# Side-chain changes in a minibinder against a ferric uptake regulation protein

The target is the ferric uptake regulation protein from Planctomycetota.

Target sequence: MSDNSLGNVEVSLSPLERFEEYLRTHDMRMTKPRRTVLDHVFSKHEHFDAETLSDQLPSVARATVYRTLKEFVEAGLLREFQLADRKVYEHDYGYPQHDHLYCQECQKLIEFQSDELLALREAVARESNFRVNGHRFIITGVCEDCRMSKRRKRNKLDMI

Starting binder sequence: GISARNLNFYELMKGLTKEERQLQRKLFYLARGQWEVFQLAQKLVVMRVQPGYSREDIRQVFDQLFEAAGKVPPEFKKYLEELYKVVFQ

This is the structural model for those sequences.
């Protein structure tokens, strides 16, 4: 926290503070495994899946990693996506609304934000007198890297 | 703290110009792994859109962001300089 005037500005609780609040309201405790997962997850800024995260945390049982990630989602600290046959997690806490491109071949998520998309959402909702609590928008396809990789493989086969 | 604040930065960001929103989103993205820097960026948005904050208050937050820029990727400082010009010019 900075000086007194800047310290009074209302901002999001830290992930630790928010998770402590969540645990308290659910009569749970901050255990060492939970803290280990928390510290690891919120030191990074990438999308990840639970299997990869569990491999990075051998001192934490796999089941505990999965349970703790669900707790983070319930606390509003992570967003969960079901993409094909896997779950992917993203840091969305305190972060402005954004959307994704999903590559079906390499499973990479590319973030984007569009004022035009948000304006369309609001216009559609207004036309139907619909109260908006949120949206999910995912564009699926194939990224440039994967498309270029396929072209190189085809060219190699053609040369044989 | 004691507050279960559920700040809606999407709604707060509407109080910024389109150019400010675009720059601020880049700042948030680049600061995502450094919560202390991320919170400073949040303070900047709040001070820009809510009443009761002077130009000096806003300048002090920019100063703190510039001092913290070494903790995040170098592109952060570039976008921060652009945002500073937009806010104070």
């Amino acid at each position: 926290m900075s000086d007194n005037s800047l310290g009074n500005v209302e901002v999001s609780l830290s992930p630790l503070e928010r998770f402590e609040e969540y645990l308290r309201t659910h009569d749970m405790r901050m255990t060492k495994p939970r803290r280990t997962v928390l510290d690891h997850v919120f030191s990074k800024h990438e999308h990840f899946d639970a299997e990869t995260l569990s491999d990075q945390l051998p001192s934490v049982a796999r089941a505990t990693v999965y349970r703790t990630l669900k707790e983070f989602v319930e606390a509003g600290l992570l967003r969960e996506f079901q993409l094909a046959d896997r779950k992917v997690y993203e840091h969305d806490y305190g972060y402005p609304q954004h959307d994704h491109l999903y590559c079906q071949e390499c499973q990479k998520l590319i973030e984007f934000q569009s004022d035009e998309l948000l304006a369309l959402r609001e216009a559609v909702a207004r036309e139907s007198n619909f109260r908006v609590n949120g949206h999910r928008f995912i564009i699926t396809g194939v990224c440039e890297d994967c498309r270029m990789s396929k072209r190189r493989k085809r060219n190699k086969l053609d040369m044989i | 703290g004691i507050s279960a604040r559920n700040l809606n930065f999407y709604e707060l960001m509407k109080g910024l110009t389109k150019e400010e929103r675009q720059l601020q989103r880049k700042l948030f993205y680049l600061a995502r792994g450094q919560w202390e820097v991320f919170q400073l960026a949040q303070k900047l948005v709040v001070m820009r859109v809510q009443p009761g904050y002077s130009r000096e208050d806003i300048r002090q937050v920019f100063d703190q962001l510039f001092e913290a820029a070494g903790k995040v990727p170098p592109e952060f400082k570039k976008y921060l300089e652009e945002l500073y010009k937009v806010v104070f010019q």

All structures and outcomes described here are computed predictions, and none has been checked by experiment.

## The binder's N-terminal region

Design 1 carries p.Met13Trp in the binder's first helix and ranks about level with the start, which remains the working design. Methionine and tryptophan both rest against target Pro96, so the larger side chain finds no new partner.

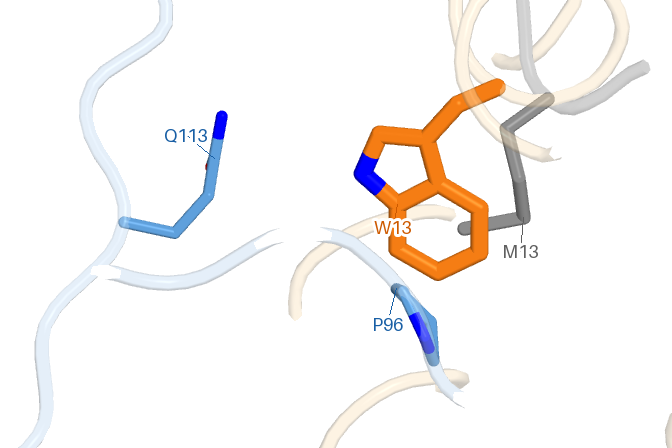
Binder change p.Met13Trp, with the old side chain in gray, the new one in orange, and target Pro96 and Gln113 in blue. Only one of the repeated predictions is pictured each time, with dashes for its possible hydrogen bonds; the description keeps to bonds found in a majority of the models.

Design 2 places p.Ala4Leu in the N-terminal loop, and predicted affinity is essentially unchanged. The alanine backbone hydrogen-bonds to target Glu21, whereas leucine has no persistent contact. Alanine stays.

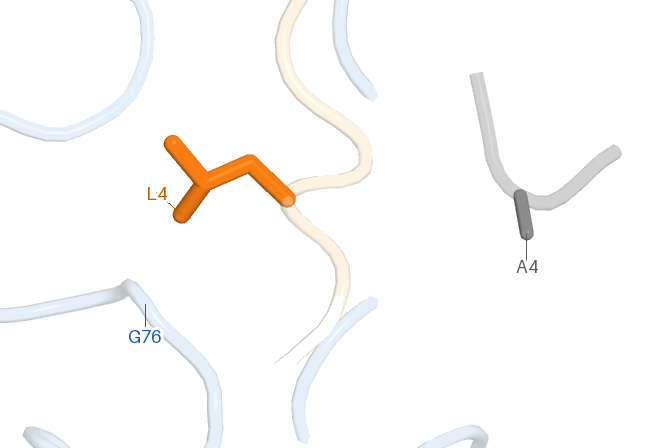
Binder change p.Ala4Leu with target Gly76, the old binder superposed on the new pose.

Design 3, with p.Tyr29Lys in the second helix, is neither favored nor disfavored by the calculation. Tyrosine lies against target Glu111, while lysine meets target Tyr95 and forms no salt bridge. The change is set aside.

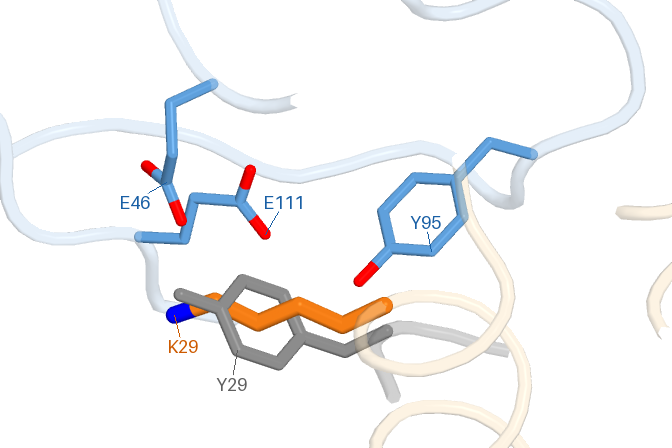
Binder change p.Tyr29Lys with target Glu46, Tyr95 and Glu111.

## Along the target's His91–Gln97 loop

Design 4 introduces p.Arg32Tyr in the loop after the second helix and comes out ahead in the prediction. Arginine touches target His45 and Tyr95, hydrogen-bonds to the His45 backbone and forms a salt bridge with Glu111. Tyrosine instead settles against target Lys44, His45 and His91, with a hydrogen bond to His91. A ring with a polar tip may suit this histidine-lined patch better than a flexible cation. This becomes the working design.

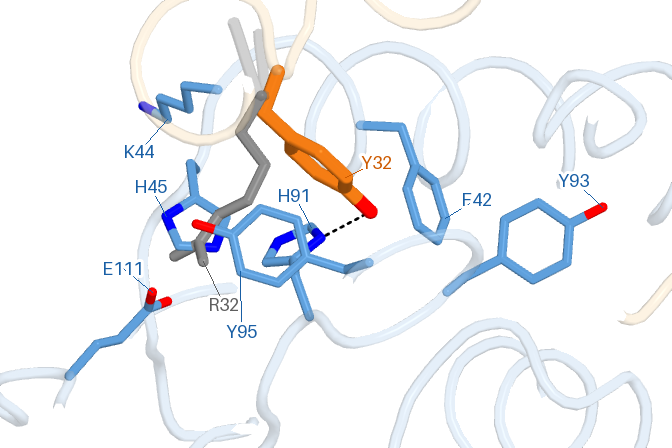
Binder change p.Arg32Tyr with target Lys44, His45, His91, Tyr95 and Glu111.

Design 5 introduces p.Gln42Leu in the third helix and ranks far worse. Glutamine touches target Val11 and hydrogen-bonds to the backbones of Ser12 and Gly94 and to the Ser12 side chain. Leucine's side chain cannot make such bonds, a likely cause of the drop, although the model gives no reliable pose to inspect.

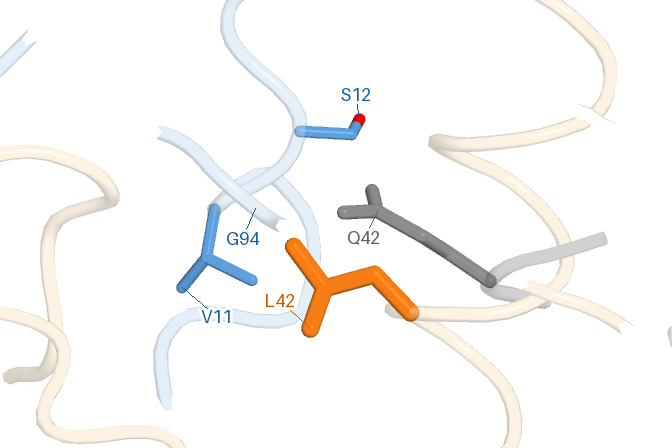
Binder change p.Gln42Leu with target Val11, Ser12 and Gly94.

Design 6 combines p.Tyr10Arg in the first helix with p.Arg25Met and p.Phe28Arg in the second, and is much less likely to bind, by the model. In the working design, Tyr10 contacts target Gln97 and Leu118, Arg25 hydrogen-bonds to target Gln113, and Phe28 covers target Tyr95 and Pro96. The variant cannot be placed with confidence. Replacing aromatic surfaces with charges may be costly, but no single change can be blamed.

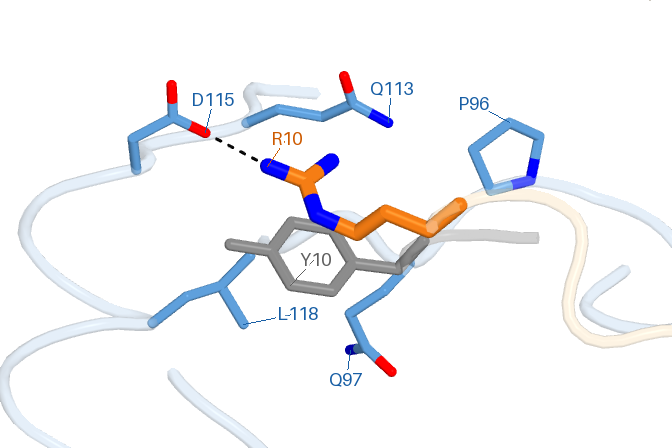
Binder change p.Tyr10Arg with target Pro96, Gln97, Gln113, Asp115 and Leu118.

Design 7 makes the third-helix change p.Phe38Pro, and predicted affinity decreases sharply. Phenylalanine lies over target Gly94 and Tyr95, while proline holds no lasting contact and the binder shifts on the target. Proline lacks the backbone NH used in helical hydrogen bonding, so it may distort the helix as well as remove the ring. Design 4 remains the working design.

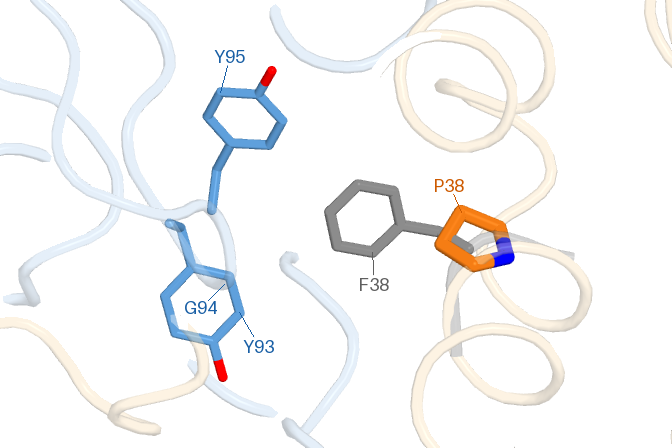
Binder change p.Phe38Pro with target Tyr93, Gly94 and Tyr95.

## The binder's loops and first helix

Design 8, carrying p.Tyr53Phe in the loop after the third helix, ranks about the same and is not retained. The ring keeps its contact with target Val9 and loses that with Ser5, suggesting that the hydroxyl adds little.

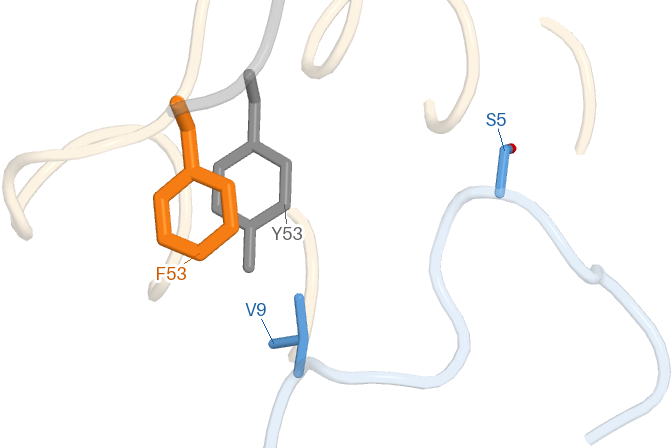
Binder change p.Tyr53Phe with target Ser5 and Val9.

Design 9 places p.Gly33Asn beside binder Tyr32 and comes out behind in the prediction. Glycine only grazes target Phe42, Ser43 and Lys44. Asparagine meets target Ser43 and hydrogen-bonds to its backbone, but binder Tyr32 loses its bond to target His91. A side chain here may crowd the loop or restrict a shape that glycine permits, and glycine stays.

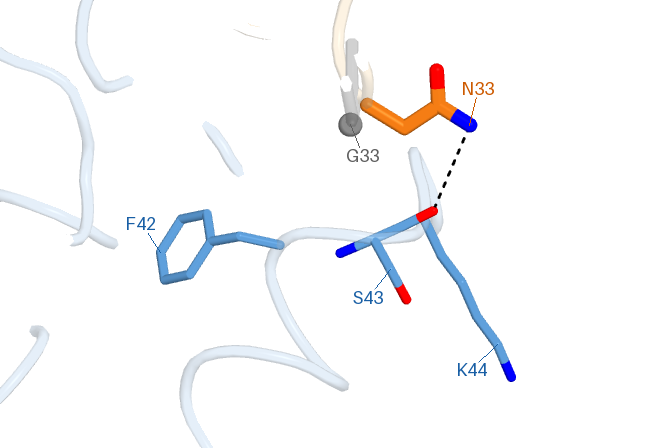
Binder change p.Gly33Asn with target Phe42, Ser43 and Lys44.

Design 10 places p.Phe9Leu in the first helix and is favored by the calculation. Phenylalanine contacts only target Pro96, whereas leucine spans Gly94, Tyr95 and Pro96. Nearby, binder Asn6 gains contact with target Tyr93 and a hydrogen bond to the Gly94 backbone. Binder Leu7 leaves target Glu10 and bonds through its backbone to target Ser12. The smaller side chain plausibly lets this whole segment seat more closely. The change joins p.Arg32Tyr in the working design.

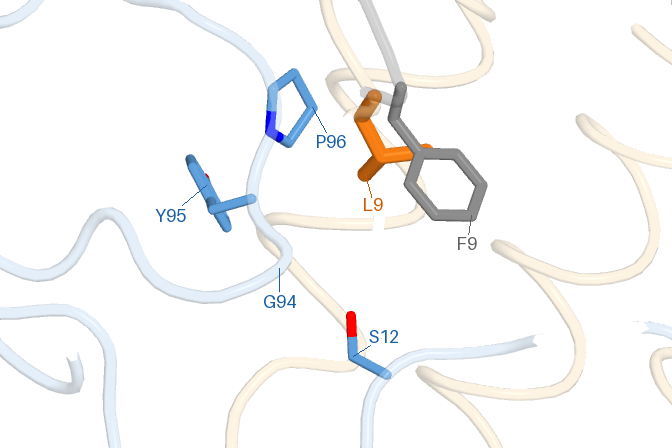
Binder change p.Phe9Leu with target Ser12, Gly94, Tyr95 and Pro96.

Design 11 makes the adjacent change p.Tyr10Ser, and the ranking hardly moves. Tyrosine lies against target Gln97, Leu118 and Arg121 and hydrogen-bonds to Arg121 and Glu122. Serine bonds only to the target Gln97 backbone, and binder Lys14 loses its salt bridge to target Glu122. The contacts do not explain why these losses cost so little. Tyrosine is kept.

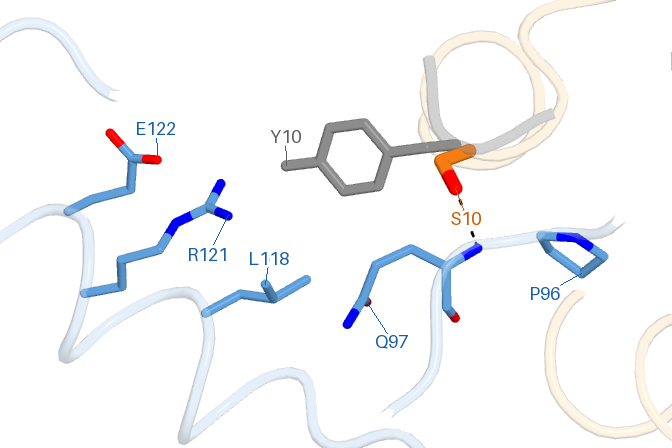
Binder change p.Tyr10Ser with target Gln97, Leu118, Arg121 and Glu122.

Design 12, with the loop change p.Gly33Gln, is strongly disfavored by the calculation. Where glycine skims target Phe42 and Ser43, glutamine rests against Ser43, and the distant binder Gln60 loses contact with target Leu6. As with asparagine, added local contact accompanies a lower rank, consistent with a need for glycine's small size or backbone freedom.

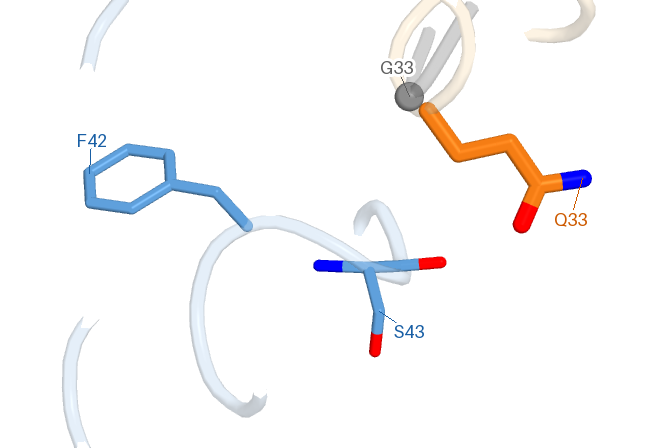
Binder change p.Gly33Gln with target Phe42 and Ser43.

Design 13 combines p.Arg5Lys in the N-terminal loop, p.Leu9Pro in the first helix and p.Lys18Met in the second, and ranks worse. Binder Arg5, although near the like-charged target Arg18, forms a salt bridge with target Glu21 and bonds through its backbone to target Tyr93. Lysine there merely brushes target Glu10. Proline retains only faint contact with target Gly94 and Pro96, which leucine covers well, and binder position 18 is peripheral with either residue. The losses at positions 5 and 9 are plausible causes but cannot be separated, and none of the changes is kept.

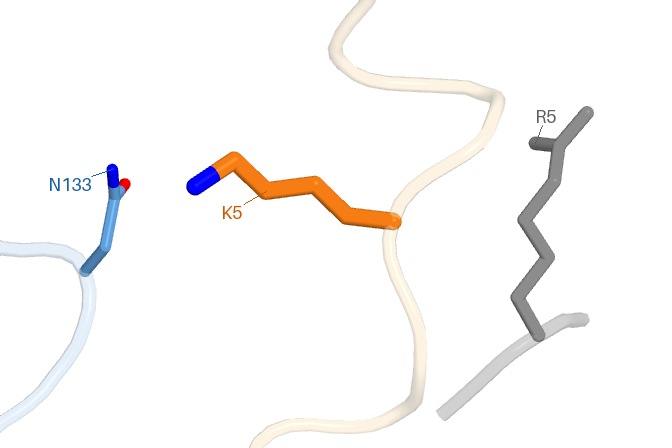
Binder change p.Arg5Lys with target Asn133, the old binder superposed on the new pose.

Design 14 carries the loop change p.Tyr32Asn and falls far behind in the prediction. In the working design, tyrosine nestles among target Phe42, Lys44, His45, His91 and Tyr95 and hydrogen-bonds to His91. Asparagine touches His45 and bonds to Tyr95, while binder Phe28 loses its contact with that target tyrosine. A small polar group apparently cannot replace the ring's broad surface.

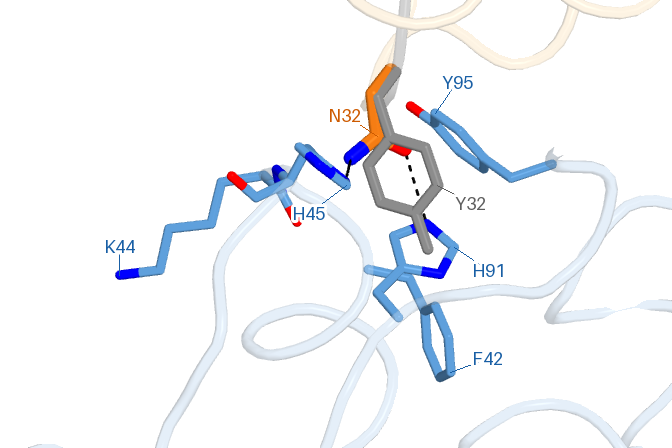
Binder change p.Tyr32Asn with target Phe42, Lys44, His45, His91 and Tyr95.

## Along the target's N-terminal segment

Design 15 combines p.Leu7Ile in the N-terminal loop with p.Phe38Val and p.Met47Val in the third helix, and predicted affinity increases. Isoleucine preserves the backbone hydrogen bond to target Ser12 and adds contact with Glu10 and Val11. Both valines make less contact than their predecessors: Val38 loses target Tyr95 and scarcely reaches Gly94, and Val47 only grazes target Leu6 and Val9. Elsewhere, binder Asn6 gains a hydrogen bond to target Ser12, Trp35 meets target Gly94, and Asp57 meets target Leu6, while Tyr10 loses its bond to target Arg121. Smaller side chains may let neighbors approach the target, but no individual change can be credited. All three enter the working design.

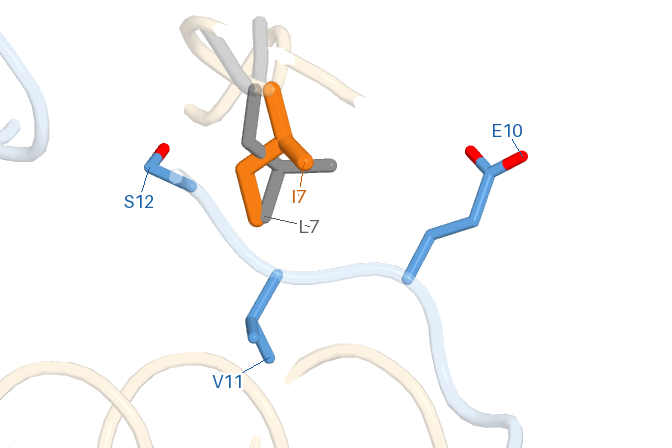
Binder change p.Leu7Ile with target Glu10, Val11 and Ser12.

Design 16 introduces p.Gln42Phe in the third helix and is far less likely to bind, by the model. Phenylalanine still touches target Val11 but forfeits glutamine's hydrogen bonds to Ser12 and Gly94. Binder Asn6 and Ile7 also lose their bonds to target Ser12. Together with the leucine variant, this suggests that nonpolar contact cannot substitute for an amide bridging two target loops.

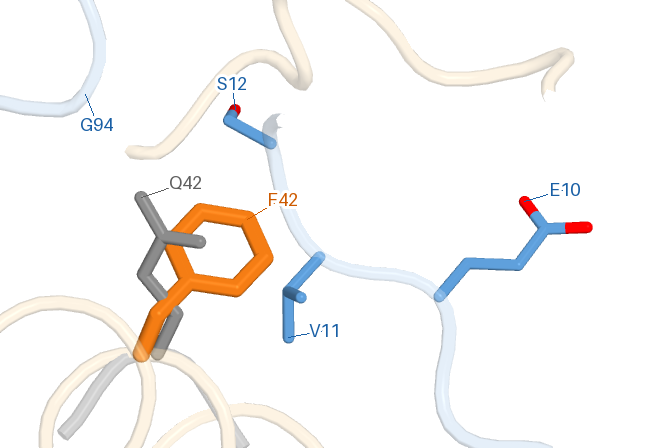
Binder change p.Gln42Phe with target Glu10, Val11, Ser12 and Gly94.

## The whole interface

Design 15 is the best overall, ranking far better than the start, with a confidently predicted interface. It carries p.Leu7Ile, p.Phe9Leu, p.Arg32Tyr, p.Phe38Val and p.Met47Val.

Final binder sequence: GISARNINLYELMKGLTKEERQLQRKLFYLAYGQWEVVQLAQKLVVVRVQPGYSREDIRQVFDQLFEAAGKVPPEFKKYLEELYKVVFQ

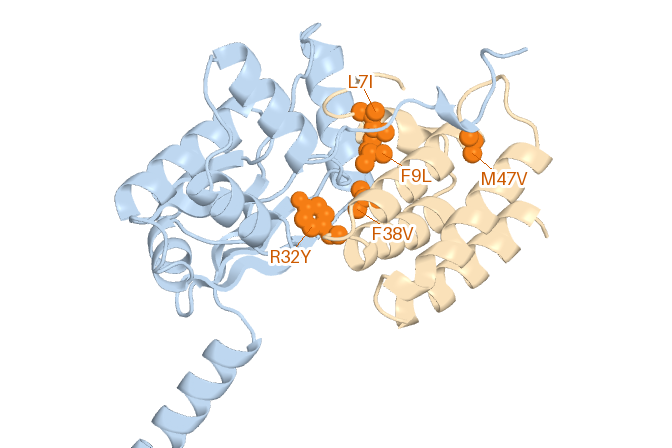
The final complex, with the target in pale blue, the binder in pale orange, and side chains that differ from the start as orange spheres.

The predictions favor a binder that engages the target's Val9–Ser12 segment, its His91–Gln97 loop and the patch around His45 together. The clearest preferences in the binder are glutamine at 42, linking target Ser12 and Gly94, tyrosine at 32, against target His45 and His91, and glycine at 33. At position 9, leucine is preferred to phenylalanine against target Tyr95 and Pro96. Binder Ile7, Phe28 and Trp35 supply further nonpolar contact in the model, although no design isolates their contributions. The single changes at binder positions 4, 10, 13, 29 and 53 make little difference, and valines at 38 and 47 are accommodated alongside Ile7.

The predictions disfavor hydrophobic replacements at 42, a small polar residue at 32, added side-chain bulk at 33 and proline within the helix at 38. They also disfavor arginines at 10 and 28 combined with methionine at 25, and proline at 9 combined with lysine at 5 and methionine at 18.